How does a small protein hold on to a surface that is partly greasy and partly charged? The target is DNA primase from Embleya, possibly just one domain of it, and the site is a mostly helical patch where leucines and valines sit beside acidic side chains. Burying the hydrocarbon is favorable, but stripping water from the charges comes at a price.

The target sequence: MTAEHAEWGDEPLLAMPPLKIRALREAVAVLSPTYLPEFQQEEDEALDWVAENLQPNAVRLFLRKWAVFVAIERRPALARRLRELERVVARSHDPEEIREAGTEIGRLRAEAHREIAGE

The starting binder, a 64-residue miniprotein: NDLKLEELDLPPKVHMELDEAIKESKTHEDLVKAIRKIAKENGLSDEKTIEILIAVVKEWKKKQ

In silico complex, binder last:
Amino acid sequence: MTAEHAEWGDEPLLAMPPLKIRALREAVAVLSPTYLPEFQQEEDEALDWVAENLQPNAVRLFLRKWAVFVAIERRPALARRLRELERVVARSHDPEEIREAGTEIGRLRAEAHREIAGE
Amino acid sequence: NDLKLEELDLPPKVHMELDEAIKESKTHEDLVKAIRKIAKENGLSDEKTIEILIAVVKEWKKKQ
């Protein structure tokens, strides 16, 4: 029965949070707490931009970026695969291997973007 | 959006704090810091915080 793929470790550690600053911050705190300083800095920058331009666009972009991050990190097998690909890009001496890994990183992030857009 | 501060549905305490921030802030950066602190301390939603930022910055600029 192919419906029993749960043993692949694809189940998310938590439900996808709503696209709100507090909800995403809580998800980052649970999944990847070392990213909280970056989250806070980018939140501050986004709100500064809103105040400067009197438009909400920067907050929407900030929320989308971190929603994609959470969509990946909440799935341990996906997060591990992404980190392994990133290590390849950073450390490989083989240009073809780097190119292939970069293409796969792009595909994974695009899939996460589509998941967020479908919500 | 052309949001006015008096039209926002906020607790009276928050209105008072925002009015004080408008009077006391001397720079754009000071105003944004004050608004963010007020929003966080009062548990305001993201949407409300953005509405406040836009409305308050517009009001503050009229006084400059």

Every structure and outcome here is computed, with a prediction of the interface standing in for an assay. The starting design, which has no reliable modelled position on the target, is the current lead as the trials begin.

What happens if Ile50Val trims one carbon from the binder's third helix? Predicted affinity rises, and the variant becomes the current lead. The complex now takes a definite shape, with binder Val50 resting against target Pro56 and Val59. Both isoleucine and valine are branched and nonpolar, so the likely difference is that the shorter one fits.

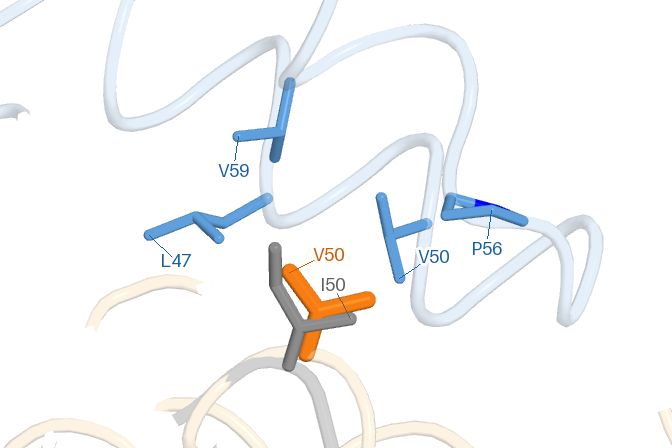
Ile50Val, with the old side chain in gray, the new one in orange, and target Leu47, Val50, Pro56 and Val59 in blue. These views use one predicted model apiece and draw its polar contacts as dashes; the discussion ignores those that don't recur across predictions.

What about Gly43Glu, in a binder loop? This design is expected to be a stronger binder, and the mutation is carried forward. Neither residue makes a lasting contact with the target, so the interface offers no explanation. Glutamate may restrict a flexible loop, but that is a guess.

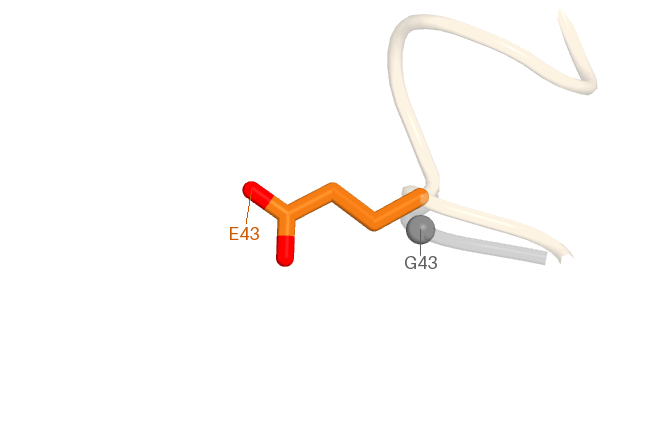
Gly43Glu, with no target residue near enough to draw.

Can an aromatic ring serve in the second helix, as in Arg36Phe? Predicted affinity falls sharply. In the current lead, Arg36 forms salt bridges with target Glu43 and Asp44 and lies against Asp44 and Leu47. The variant cannot be placed with confidence. Phenylalanine might suit the leucine, but it has nothing to offer the carboxylates.

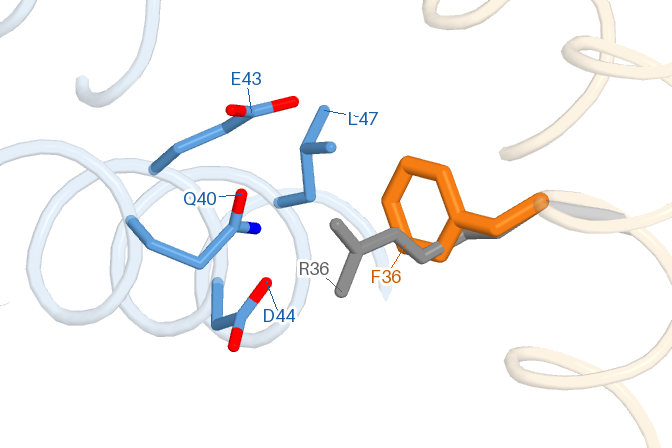
Arg36Phe laid onto the earlier pose, with target Gln40, Glu43, Asp44 and Leu47.

Does Asn1Ser, at the binder's amino terminus, make a difference? Predicted affinity is essentially unchanged, and Asn1 stays. One small polar residue replaces another, and neither engages the target in any steady way.

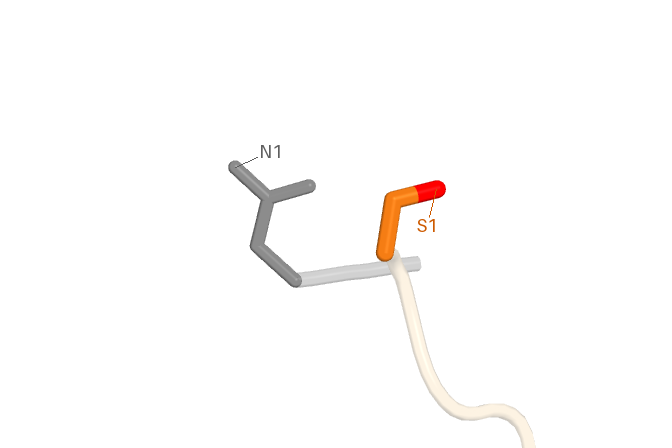
Asn1Ser, with the old binder laid onto the new pose and no target residue close enough to show.

How does the binder take Val50Met? It is expected to be a much weaker binder. Valine's fit against target Pro56 and Val59 gives way to an uncertain binding position. Methionine is nonpolar and flexible, but it is also longer, and the result with isoleucine already suggests that room is short.

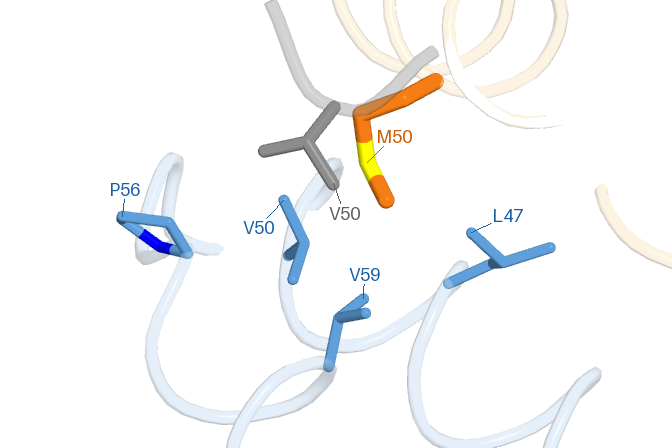
Val50Met beside target Leu47, Val50, Pro56 and Val59.

What comes of Asp46Phe, in the third helix? Predicted affinity falls. Binder Asp46 touches target Ile21 and hydrogen-bonds to its backbone. Phenylalanine cannot make that bond, though it reaches target Ile21, Glu43, Leu47 and Val59. Elsewhere, binder Arg36 gains a salt bridge to target Asp48, while binder Val50 loses target Pro56 and binder Leu53 loses target Val50. The ring's new contacts apparently do not repay the lost bond and the disturbed packing.

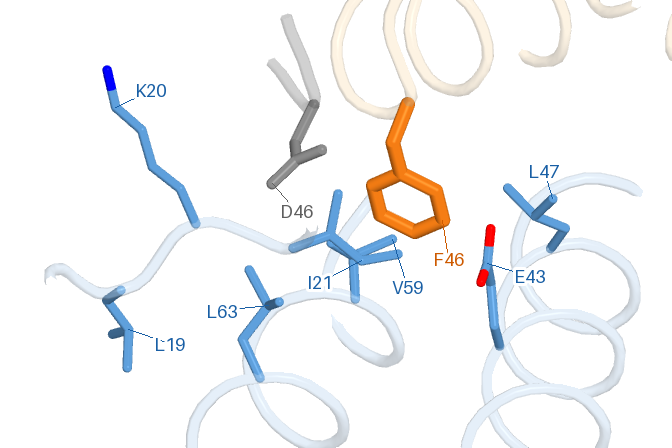
Asp46Phe among target residues including Ile21, Glu43, Leu47 and Val59.

Where does Arg36His leave the design? The variant is expected to bind far more weakly. No dependable complex emerges to replace the one in which arginine pairs with target Glu43 and Asp44. Histidine is shorter and mostly uncharged at neutral pH, so it probably lacks both the reach and the charge for those acids.

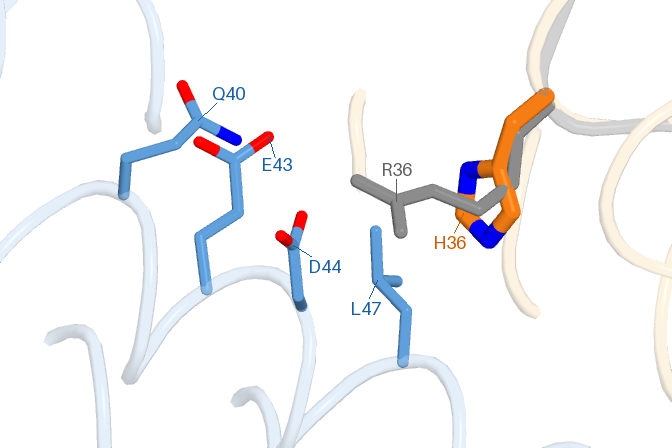
Arg36His laid onto the earlier pose, near target Gln40, Glu43, Asp44 and Leu47.

And Arg36Lys? Predicted affinity rises, making this the current lead. Lysine keeps the salt bridge to target Asp44 and the contact with Leu47, and exchanges target Glu43 for Asp48 as its other partner. Like arginine, it carries a positive charge on a long chain. Its compact tip may sit better between two aspartates one helical turn apart.

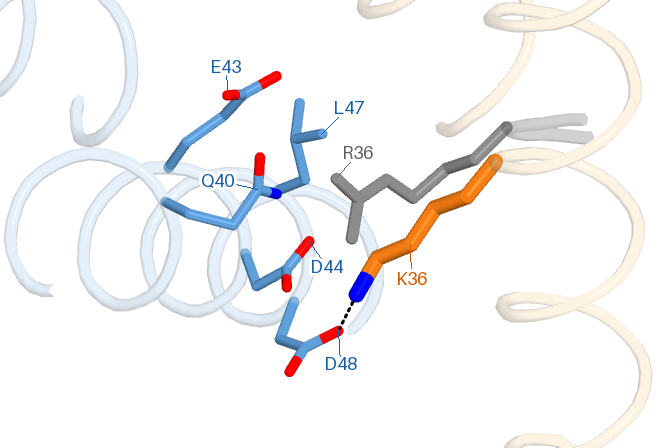
Arg36Lys with target Gln40, Glu43, Asp44, Leu47 and Asp48.

What if Lys36Gly removes that side chain altogether? The expected result is a much weaker binder, with no settled position on the target. Glycine can neither pair with target Asp44 and Asp48 nor cover Leu47, and it may loosen the helix too. A long cation is the feature that separates lysine and arginine from the other residues tried here.

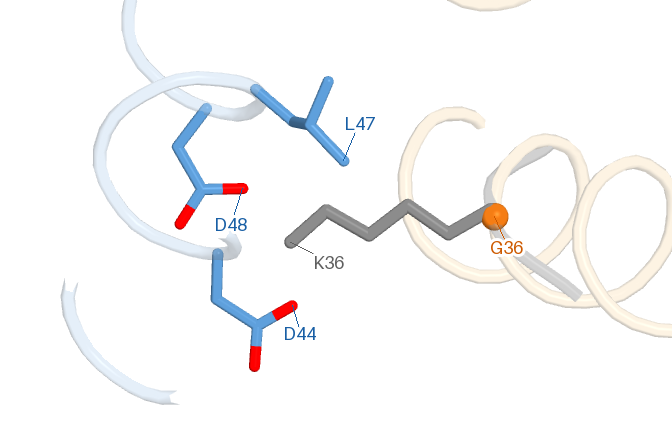
Lys36Gly laid onto the earlier pose, facing target Asp44, Leu47 and Asp48.

How does Ile54Thr fare, further along the third helix? Predicted affinity drops steeply. Binder Ile54 nestles against target Val50, Leu54 and Gln55, whereas threonine retains only Leu54. Threonine is branched like isoleucine, but it is smaller and bears a hydroxyl, so it seems to leave this largely nonpolar patch poorly covered.

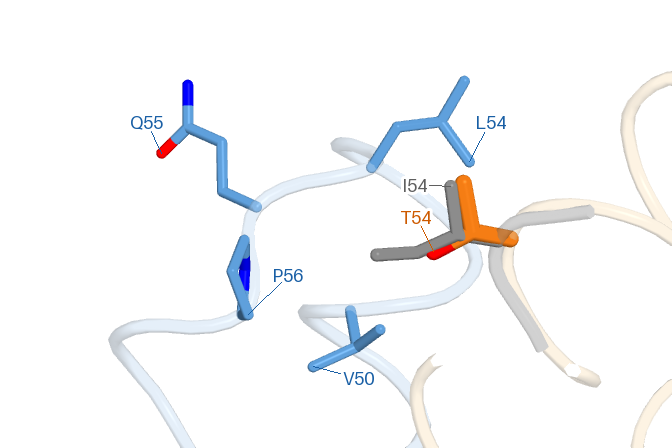
Ile54Thr beside target Val50, Leu54, Gln55 and Pro56.

What does His28Glu do in the second helix? This variant is expected to be a far weaker binder. Binder His28 leans on target Ala51 and hydrogen-bonds to its backbone; with glutamate, the docking becomes unreliable. A carboxylate cannot donate a hydrogen bond to a backbone carbonyl, and nearby target Glu52 may repel it.

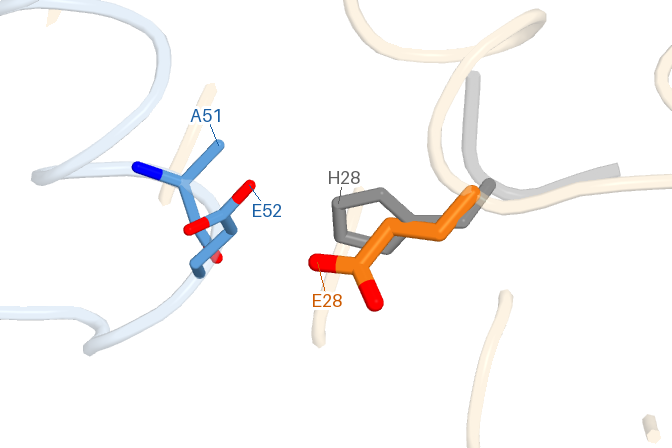
His28Glu next to target Ala51 and Glu52.

Suppose the mutation is Val50Phe: what follows? Predicted affinity falls a long way. Where binder Val50 meets target Pro56 and Val59, the variant yields no trustworthy arrangement. Isoleucine, methionine and phenylalanine are all hydrophobic and all larger than valine, which points to size as the limit.

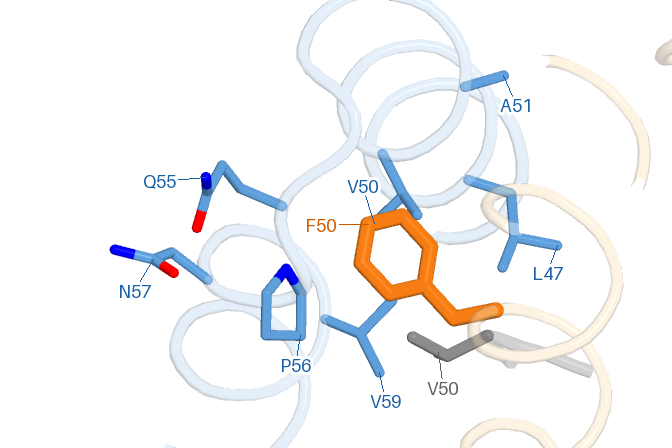
Val50Phe laid onto the earlier pose, among target residues including Leu47, Val50, Pro56 and Val59.

What is the effect of a charge introduced by Ile54Glu? Much weaker binding is predicted. Isoleucine's contacts with target Val50, Leu54 and Gln55 have no clear counterpart, because the variant's position is uncertain. A carboxylate here would presumably have to shed water with no positive partner to compensate.

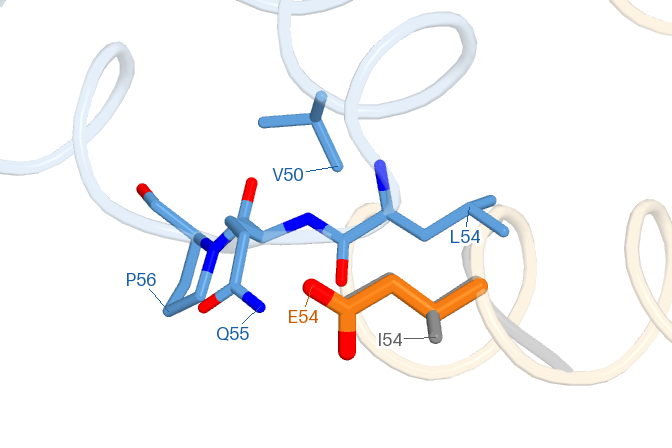
Ile54Glu laid onto the earlier pose, with target Val50, Leu54, Gln55 and Pro56.

How about the neighboring position, with Leu53His? Predicted affinity is greatly reduced. Binder Leu53 sits against target Leu47 and Val50, hydrocarbon on hydrocarbon, and with histidine the two chains find no convincing fit. A flat, polar ring is probably a poor match for those aliphatic side chains.

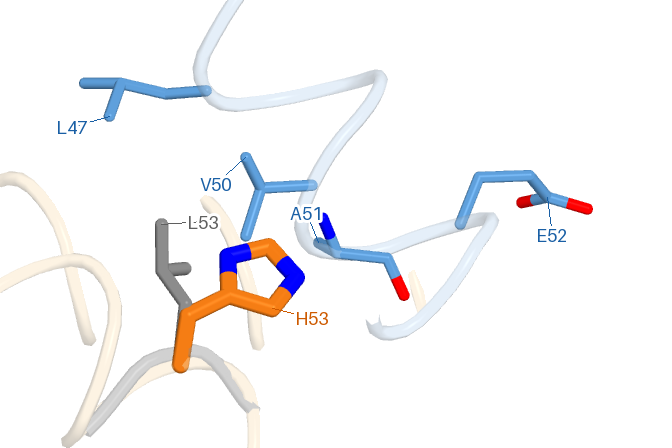
Leu53His laid onto the earlier pose, near target Leu47, Val50, Ala51 and Glu52.

Does Glu47Ile, early in the third helix, change anything? It is expected to make a much weaker binder. Neither glutamate nor isoleucine holds a steady contact with the target, so the contacts do not account for the loss. An effect on the binder's own helix, or a lost long-range attraction to target Lys20, is possible but unproven.

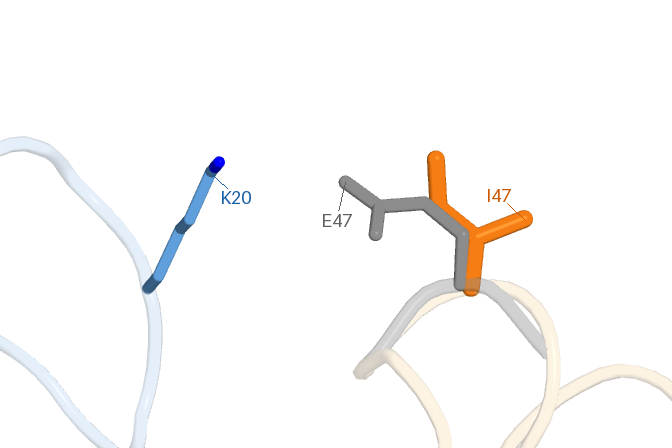
Glu47Ile with target Lys20.

What does Ile54Tyr bring? Predicted affinity falls heavily. The modelled complex, in which isoleucine lies across target Val50, Leu54 and Gln55, is no longer well defined. Tyrosine may be too bulky, and it shares with threonine and glutamate a polar group that isoleucine lacks. Together they suggest a need for a medium-sized, wholly nonpolar side chain.

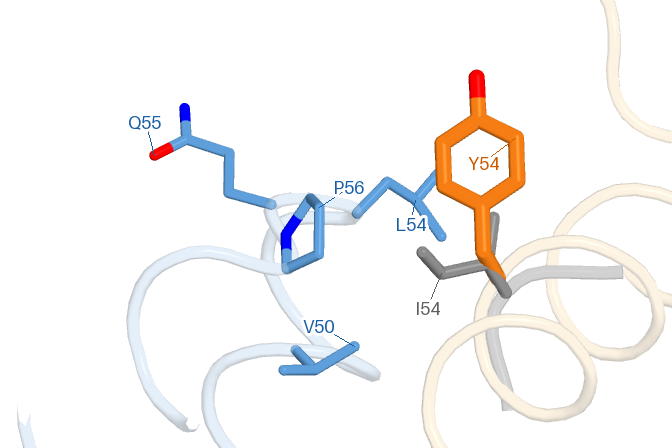
Ile54Tyr laid onto the earlier pose, beside target Val50, Leu54, Gln55 and Pro56.

The best design overall is Ile50Val+Gly43Glu+Arg36Lys. It is expected to be a far stronger binder than the starting design, and its interface is predicted with confidence.

Its sequence: NDLKLEELDLPPKVHMELDEAIKESKTHEDLVKAIKKIAKENELSDEKTVEILIAVVKEWKKKQ

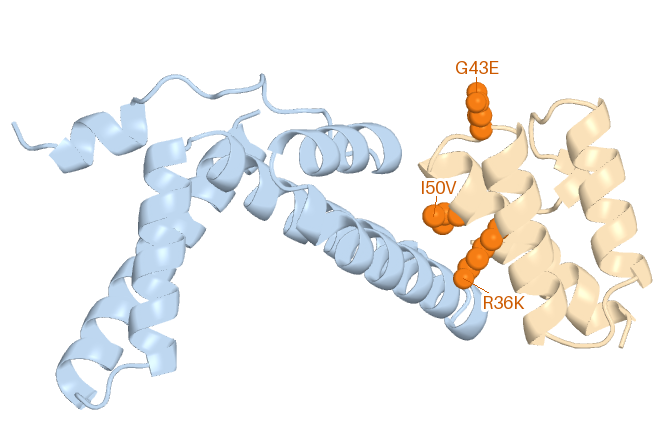
The final complex, with the target in pale blue, the binder in pale orange and the side chains that differ from the start as orange spheres.

So what does this target want from a binder? The predictions favor a closely fitted aliphatic face on the third helix: a small valine at binder position 50 for target Pro56 and Val59, leucine at 53 for target Leu47 and Val50, and isoleucine at 54 for target Val50, Leu54 and Gln55. Binder Val32 also touches target Ala51, and binder Val57 and Lys58 touch target Leu54, though no trial tests them.

Around that face, the predictions favor specific polar partners. Binder position 36 calls for a long cation, preferably lysine, to pair with target Asp44 and Asp48. Binder His28 and Asp46 supply hydrogen bonds to the backbone of target Ala51 and Ile21, respectively. Glutamates at binder positions 43 and 47 are also preferred, for reasons the contacts leave open. The changes to avoid are extra bulk at 50, polar or charged groups at 53 and 54, loss of the positive charge at 36, an acid at 28, and trading the hydrogen bond at 46 for an aromatic ring.